The ribosomal protein L7ae, from the 50S subunit, presents a mixed chemical problem. On this target, the nonpolar side chains of a strand and a neighbouring helix lie among acidic and basic groups, so a binder has to cover greasy surface while leaving nearby charges paired or in water.

Target sequence: MKEALNLLGLARRAGRLAAGRQAVRRNINRGKLLILAEDLSAREKERWHSEGKKYGFKVLEFSKKDELGRALGMRPVGILLLMDRGFARKMEVLLGEENLQKDSSR

The starting design is a three-helix minibinder of 84 residues: SSEEINRRVRAKARFYKETILDYIKDAESNPEGVPVVVYLYLKNFHNSLLSLREEMGSNELLDRMIRISEEMVERAKEIARAAR

Here is the predicted structure of the unmutated complex.
């Protein structure tokens, strides 16, 4: 999880991450991957999954609002949009590998 | 309420199917990560169904899809581990 959070921080510093509802809305046509905090309501998560279908970006649920905010140097934030395919692909692989490691006994 | 649960289950299933197929298409140049990312999206699908059950309660379709998605996650996990 630390590597995935670090990658989000790097993406933000590179100008390839929109953080928060308003910034995501302003950039929604450029989105490649939307990250939703796990502690968002199920209704809000469903709404953003529908936006992903509408605009053609993928959606993953990851982390919690407080943790994401800390990783980005912001107040708690539940909605992040990666606007670069390279960052998005790295995030998908990192999250997949981290989840696989968590679910496996070593 | 059962009708709404069913609609949301079918919408989730369609969304994650499309997401996985799109990822596989996009990953042609780097297929090595495909098993672990497919596992990731199936795990997200399963968790999304669990969240729906927590929000709205369950019915026959949702319970069945939770069981099916759990099996899909386990198979994808085995494939991803074997690919490593």
């Amino acid at each position: 999880m630390k590597e995935a959070l670090n990658l989000l921080g790097l993406a933000r510093r590179a100008g390839r991450l929109a953080a928060g509802r308003q910034a995501v809305r302003r950039n929604i046509n450029r989105g490649k991957l939307l990250i939703l905090a796990e502690d968002l309501s199920a209704r809000e998560k469903e709404r953003w999954h529908s936006e992903g279908k509408k605009y053609g970006f993928k959606v993953l649920e990851f982390s919690k609002k407080d943790e994401l905010g800390r990783a980005l140097g912001m107040r708690p934030v539940g909605i992040l949009l990666l606007m670069d395919r390279g960052f998005a692909r790295k995030m998908e692989v990192l999250l997949g590998e981290e989840n696989l490691q968590k679910d496996s006994s070593r | 309420s059962s009708e709404e649960i069913n609609r949301r289950v079918r919408a989730k299933a369609r969304f994650y199917k499309e997401t996985i197929l799109d990822y596989i298409k996009d990953a042609e140049s780097n297929p090595e990560g495909v098993p672990v990312v497919v596992y990731l999206y199936l795990k997200n699908f399963h968790n999304s169904l669990l969240s729906l059950r927590e929000e709205m309660g369950s019915n026959e379709l949702l319970d069945r899809m939770i069981r099916i998605s759990e099996e899909m996650v386990e198979r994808a996990k085995e494939i991803a581990r074997a690919a490593r």

All structures and outcomes described here are predicted by a model, and none comes from experiment. Each variant is made from, and compared with, the best design so far, called the parent.

## Variant 1: Y39T

Y39, in binder helix 2, lies against target N99 and L100 and hydrogen-bonds to target D103. With Y39T in place, the binder is predicted to underperform the parent. Threonine only grazes N99, probably because it is too short to replace either the ring or its distant hydroxyl.

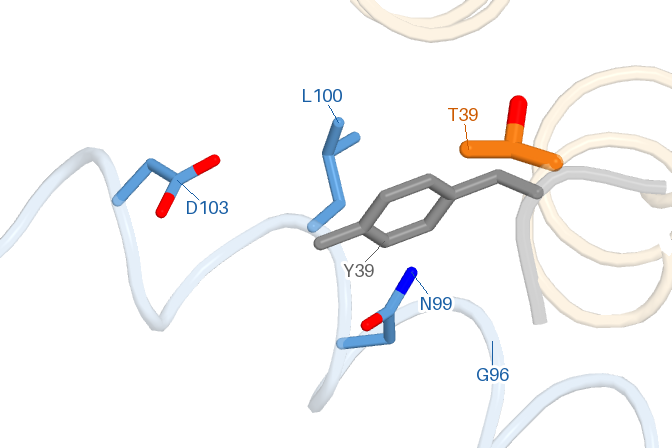
Y39T beside target N99, L100 and D103, with the old side chain gray, the new one orange and target residues blue. The close-ups each come from a single predicted structure, whose polar contacts are dashed; the description keeps to bonds found in a majority of the models.

## Variant 2: D22N+L40V+E55K

In helix 1, D22 brushes target K58. In helix 2, L40 nestles among target L60, E92, L95 and G96, and E55 rests on target A42. The variant shows reduced binding in the model. V40 retains only L60 and G96, N22 has no lasting partner, and K55 skims target E46. Poorer nonpolar coverage is a plausible cause, though the edits are not separated.

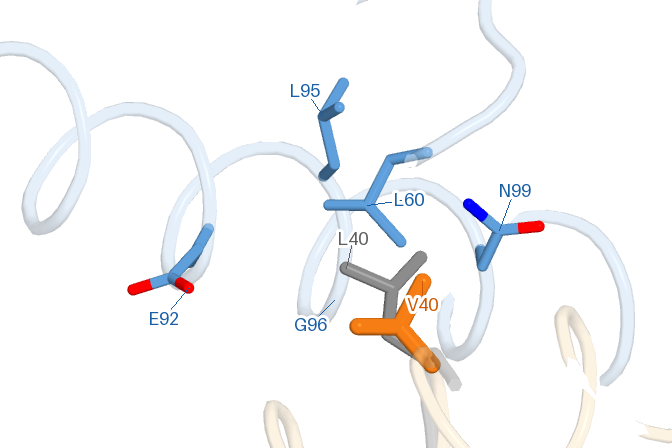
L40V with target L60, E92, L95 and G96.

## Variant 3: S48H

S48, in helix 2, just reaches target E61. Against the parent, the predicted outcome for S48H is roughly a wash, and the edit is not kept. Histidine leans on target H49 and hydrogen-bonds to it and to E61. Losses along helix 1, including the salt bridge from binder D26 to target K58, may offset these gains.

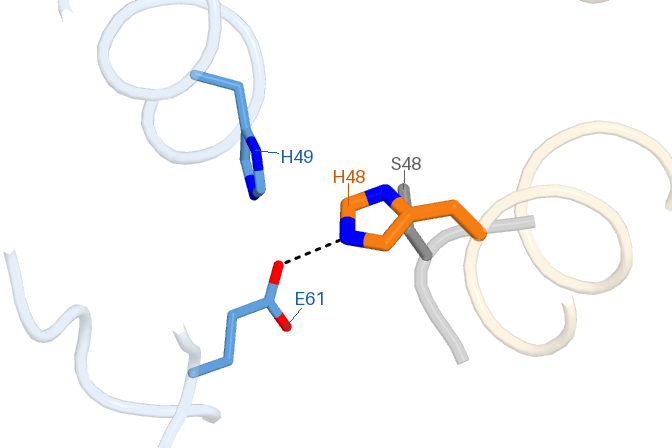
S48H with target H49 and E61.

## Variant 4: V37H+L40N+E55W

Along helix 2, V37 sits against target E92 and V93, L40 covers the patch around target L60 and L95, and E55 meets target A42. Together these edits are expected to lower affinity sharply. The model cannot place the binder reliably, so new contacts cannot be read. Putting polar groups against nonpolar surface is one likely cost.

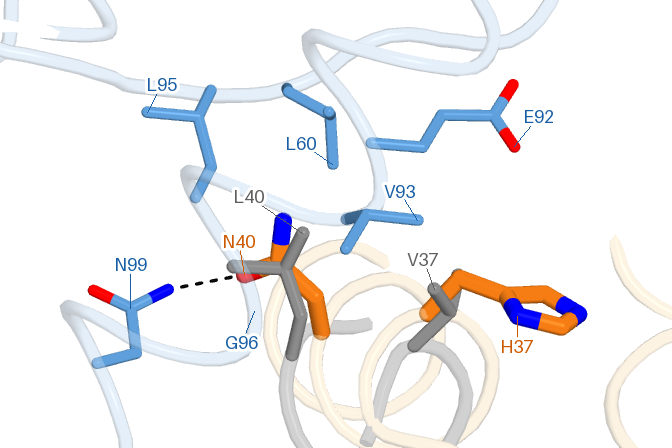
L40N and V37H with target L60, E92, V93 and L95.

## Variant 5: N30W+V37Y+Y41N

Loop residue N30 grazes target R89, and V37 meets target E92 and V93. Y41, in helix 2, spans target K58, L60 and E92, hydrogen-bonding to the last. The computed call is that binding is far down. No dependable binding geometry emerges. Crowding at position 37 and loss of the ring at 41 could each contribute.

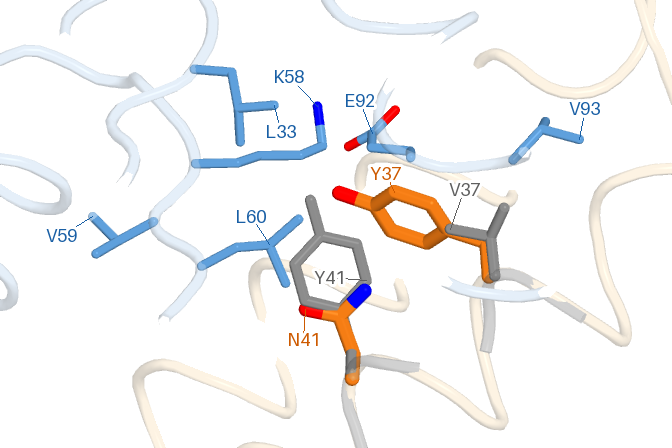
Y41N and V37Y, laid onto the earlier design's pose, with target K58, L60, E92 and V93.

## Variant 6: E18Q+N30E+R84H

E18, in helix 1, and N30 lightly touch target K53 and R89, respectively, while the binder's terminal R84 forms a salt bridge with target E97. By the model's reckoning, this variant binds about as well as the parent, which stays. None of the new residues holds a contact, suggesting that the old interactions contribute little here.

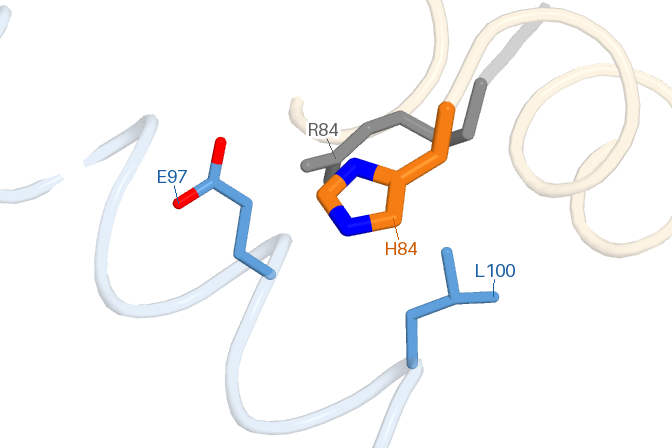
R84H with target E97 and L100.

## Variant 7: F15E

F15, in helix 1, lays its ring against target H49, K53 and V59. With F15E in place, the binder outperforms the parent in the prediction, and the edit is carried forward. Glutamate rests against H49 and hydrogen-bonds to it, while binder K77 gains contact with target D103. A site flanked by histidine and lysine may suit a polar group better than a bare ring.

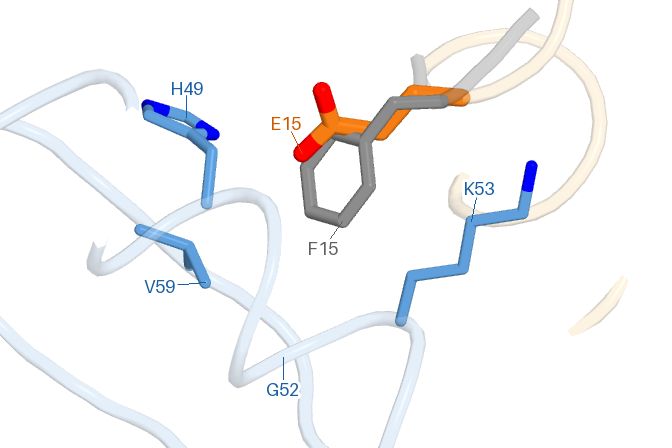
F15E with target H49, K53 and V59.

## Variant 8: K43R

K43, in helix 2, forms a salt bridge with target D103. The K43R variant shows reduced predicted binding. Arginine preserves the bridge and adds contact with target N99, so the contacts do not explain the loss.

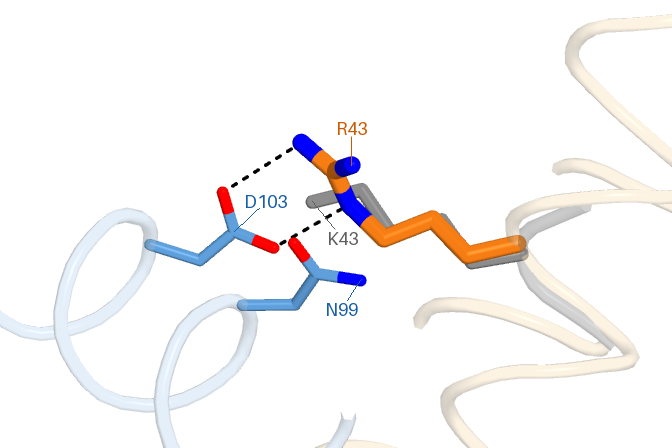
K43R with target N99 and D103.

## Variant 9: Y16A+D26T+R84H

In helix 1, Y16 brushes target H49, and D26 pairs with target K58 and makes a backbone hydrogen bond with target R89. R84 now lies on target L100. Relative to the parent, the modelled outcome is a large loss. T26 hydrogen-bonds to R89 and H84 to target E97, but the K58 salt bridge disappears, A16 has no stable contact, and binder E15 lets go of H49. A loosened helix 1 may be responsible.

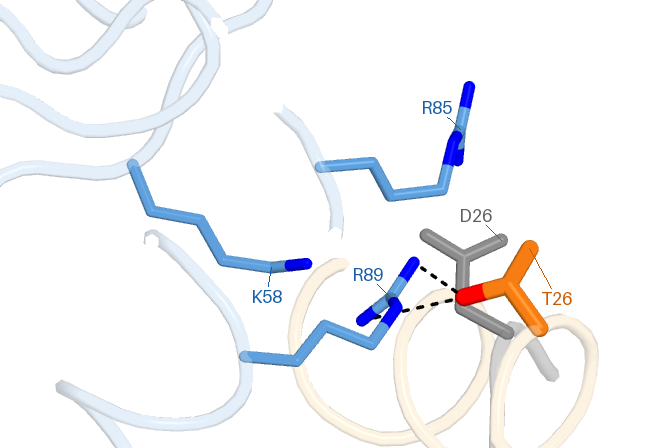
D26T with target K58, R85 and R89.

## Variant 10: V36T

V36, in helix 2, fits against target V93, G96 and E97. V36T is expected to lower affinity. Threonine trades V93 for target L100, and binder D22 loses a salt bridge with target K58. Because valine and threonine are similar in shape, the likely penalty is a hydroxyl drawn out of water without a good partner.

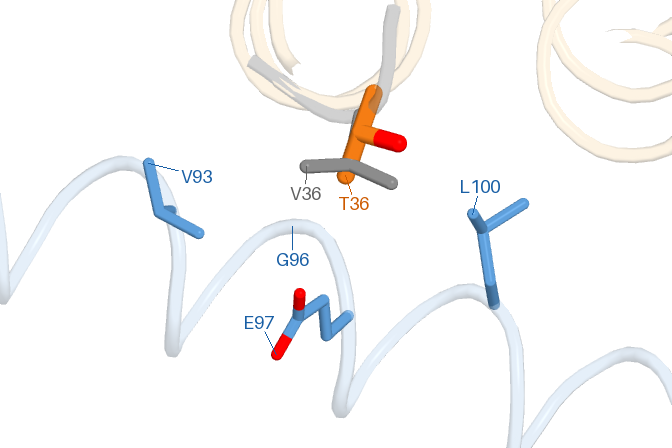
V36T with target V93, G96, E97 and L100.

## Variant 11: N44Q

N44, in helix 2, touches target L60 and hydrogen-bonds to the backbone of target E61. The prediction for N44Q is that binding is up, and it joins F15E in the parent. Glutamine keeps the same partners, so the contacts offer no clear explanation. Its extra methylene may let the amide reach the strand with less strain.

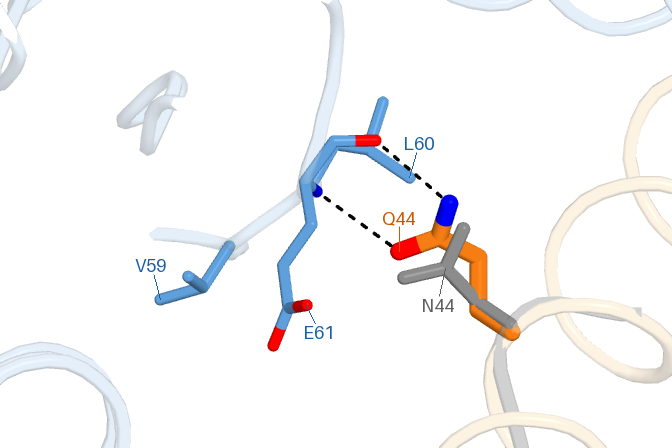
N44Q with target V59, L60 and E61.

## Variant 12: V37F

V37 abuts the target helix at E92 and V93. By the model's reckoning, V37F makes a far weaker binder than the parent, and its position on the target becomes uncertain. Phenylalanine is still nonpolar, so size or shape is the probable fault. That reading also fits the combinations carrying histidine or tyrosine here.

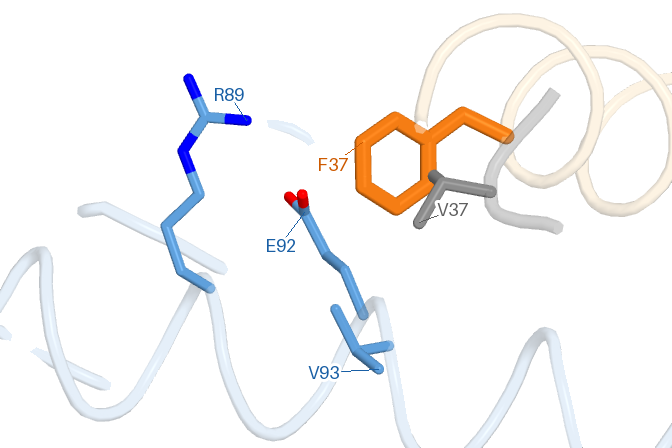
V37F with target R89, E92 and V93.

## Variant 13: R8H+D26Q+Q44W

In helix 1, R8 pairs with target E46, and D26 now with target R85 and R89. Q44 holds the target strand at L60 and E61. With these edits in place, the binder is predicted to fall far short of the parent. No trustworthy complex results. Removing charges and replacing a backbone-binding amide with a bulky ring could both hurt.

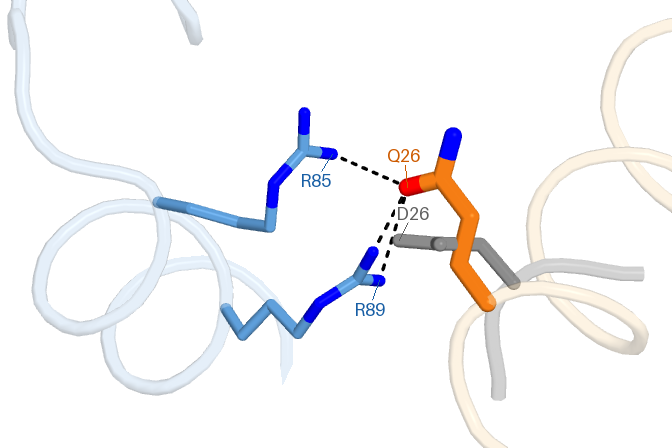
D26Q with target R85 and R89.

## Variant 14: V36Y

V36 faces target V93, G96 and E97, where the glycine allows a close approach. The V36Y variant shows greatly reduced binding in the model. Tyrosine contacts target G96, E97 and L100 but, like threonine, gives up V93. The position seems to need a side chain that is both compact and nonpolar.

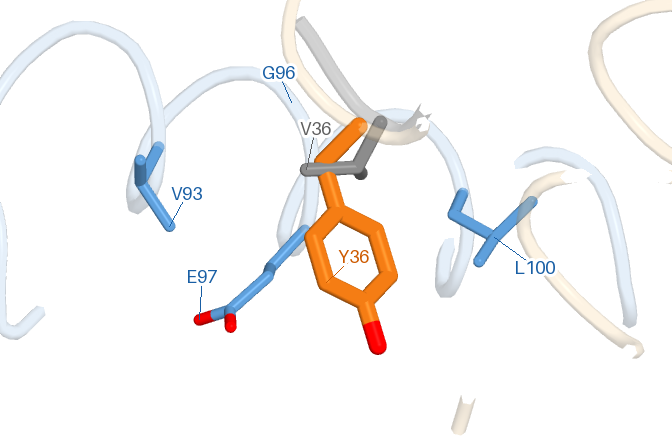
V36Y with target V93, G96, E97 and L100.

## Variant 15: Y41M

Y41 lies across target K58, L60 and E92, with a hydrogen bond to E92. Compared with the parent, the computed outcome for Y41M is a heavy loss. Methionine only skims K58 and L60, and a new salt bridge from binder E18 to target K53 does not compensate. A flexible chain apparently cannot replace the broad ring and its hydroxyl.

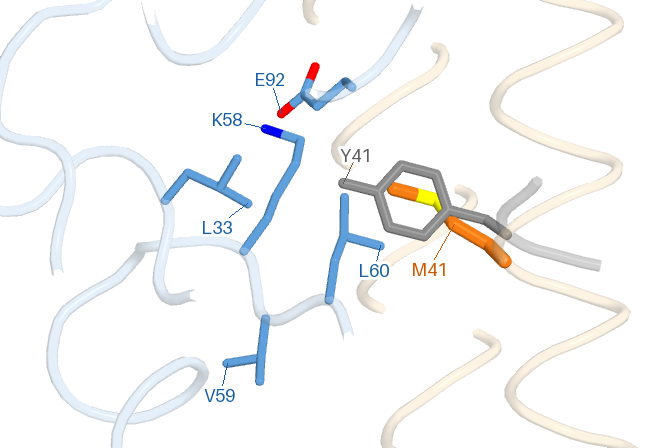
Y41M with target K58, L60 and E92.

## Variant 16: K77D

K77, in helix 3, rests against target L100 and D103. K77D is expected to lower affinity substantially. Aspartate keeps only L100, and binder K43 loses touch with target N99. The likely cause is repulsion, since a negative charge replaces a positive one near the acidic D103.

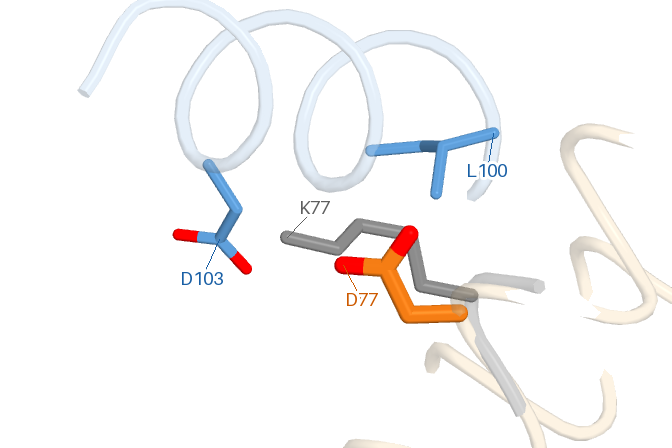
K77D with target L100 and D103.

## Variant 17: E15T

E15 leans on target H49 and hydrogen-bonds to it. The model's call for E15T is that binding is about flat, so glutamate stays. Threonine makes only glancing contact with target H49 and K53. The hydrogen bond therefore looks dispensable, and the earlier gain from F15E may owe more to polarity in general.

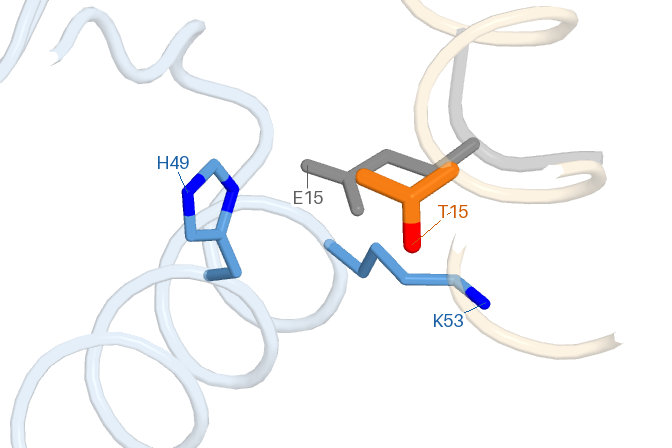
E15T with target H49 and K53.

## Variant 18: E15Y+D26E+H46R

E15 engages target H49, D26 pairs with target R85 and R89, and binder H46, in helix 2, has no persistent target contact. By the model's reckoning, this variant is a stronger binder, and it becomes the parent. Y15 hydrogen-bonds to H49 and lies against both it and target K53. E26 bridges target K58 and R89, while R46 remains unengaged. Tyrosine may combine ring contact with useful polarity, and glutamate offers longer reach, but no single edit can be credited.

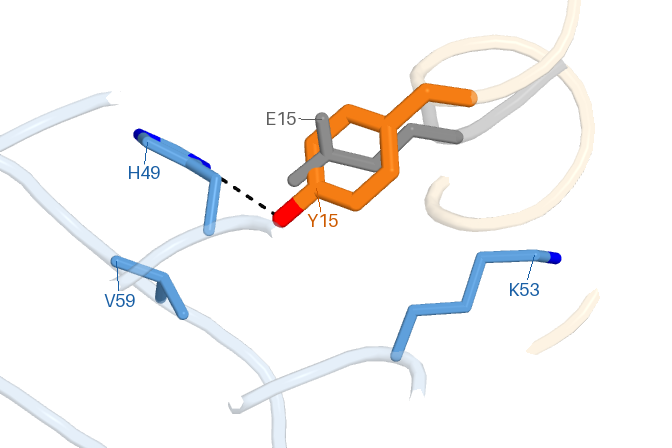
E15Y with target H49, K53 and V59.

## Variant 19: A27G

A27, in helix 1, just reaches target R89. With A27G in place, the binder is predicted to underperform the parent. Glycine loses that light contact, and binder K77 no longer rests on target D103. Glycine's flexibility may also make the helix less stable.

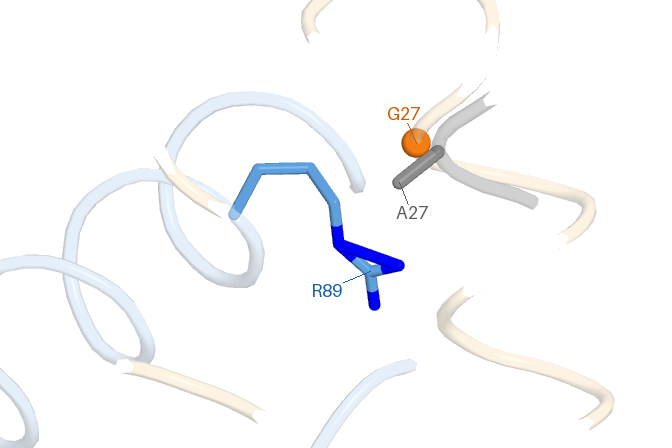
A27G with target R89.

## What the target wants

The best design is variant 18, which differs from the start by F15Y+D26E+N44Q+H46R. It is predicted to bind far better than the starting design, and its interface is modelled with confidence.

Final sequence: SSEEINRRVRAKARYYKETILDYIKEAESNPEGVPVVVYLYLKQFRNSLLSLREEMGSNELLDRMIRISEEMVERAKEIARAAR

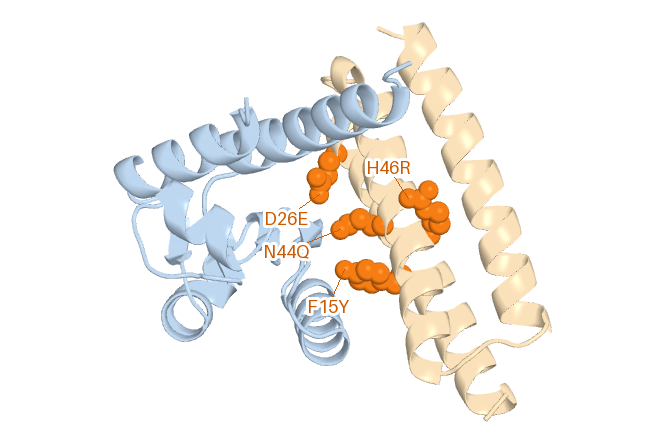
The final complex, with the target pale blue, the binder pale orange and side chains that differ from the start as orange spheres.

The predictions favor an interface built around binder helix 2. Compact, nonpolar valines at 36 and 37 fit the target helix around V93 and G96, and tyrosine at 41 covers target K58 and L60 while hydrogen-bonding to target E92. Leucine at 40 appears to suit the patch at target L60 and L95, although it is changed only alongside other edits. Glutamine is preferred to asparagine at 44, where it meets the backbone of the target strand.

Around this centre, the predictions favor complementary polar groups. Binder Y39, K43 and K77 gather around target D103, an acidic residue at 26 faces target K58 and R89, and position 15 accepts several side chains bearing a polar group near target H49. They disfavor aromatic bulk at 36 or 37, a hydroxyl at 36, loss of the tyrosine at 39 or 41, negative charge at 77, glycine at 27, and even the conservative exchange of lysine for arginine at 43.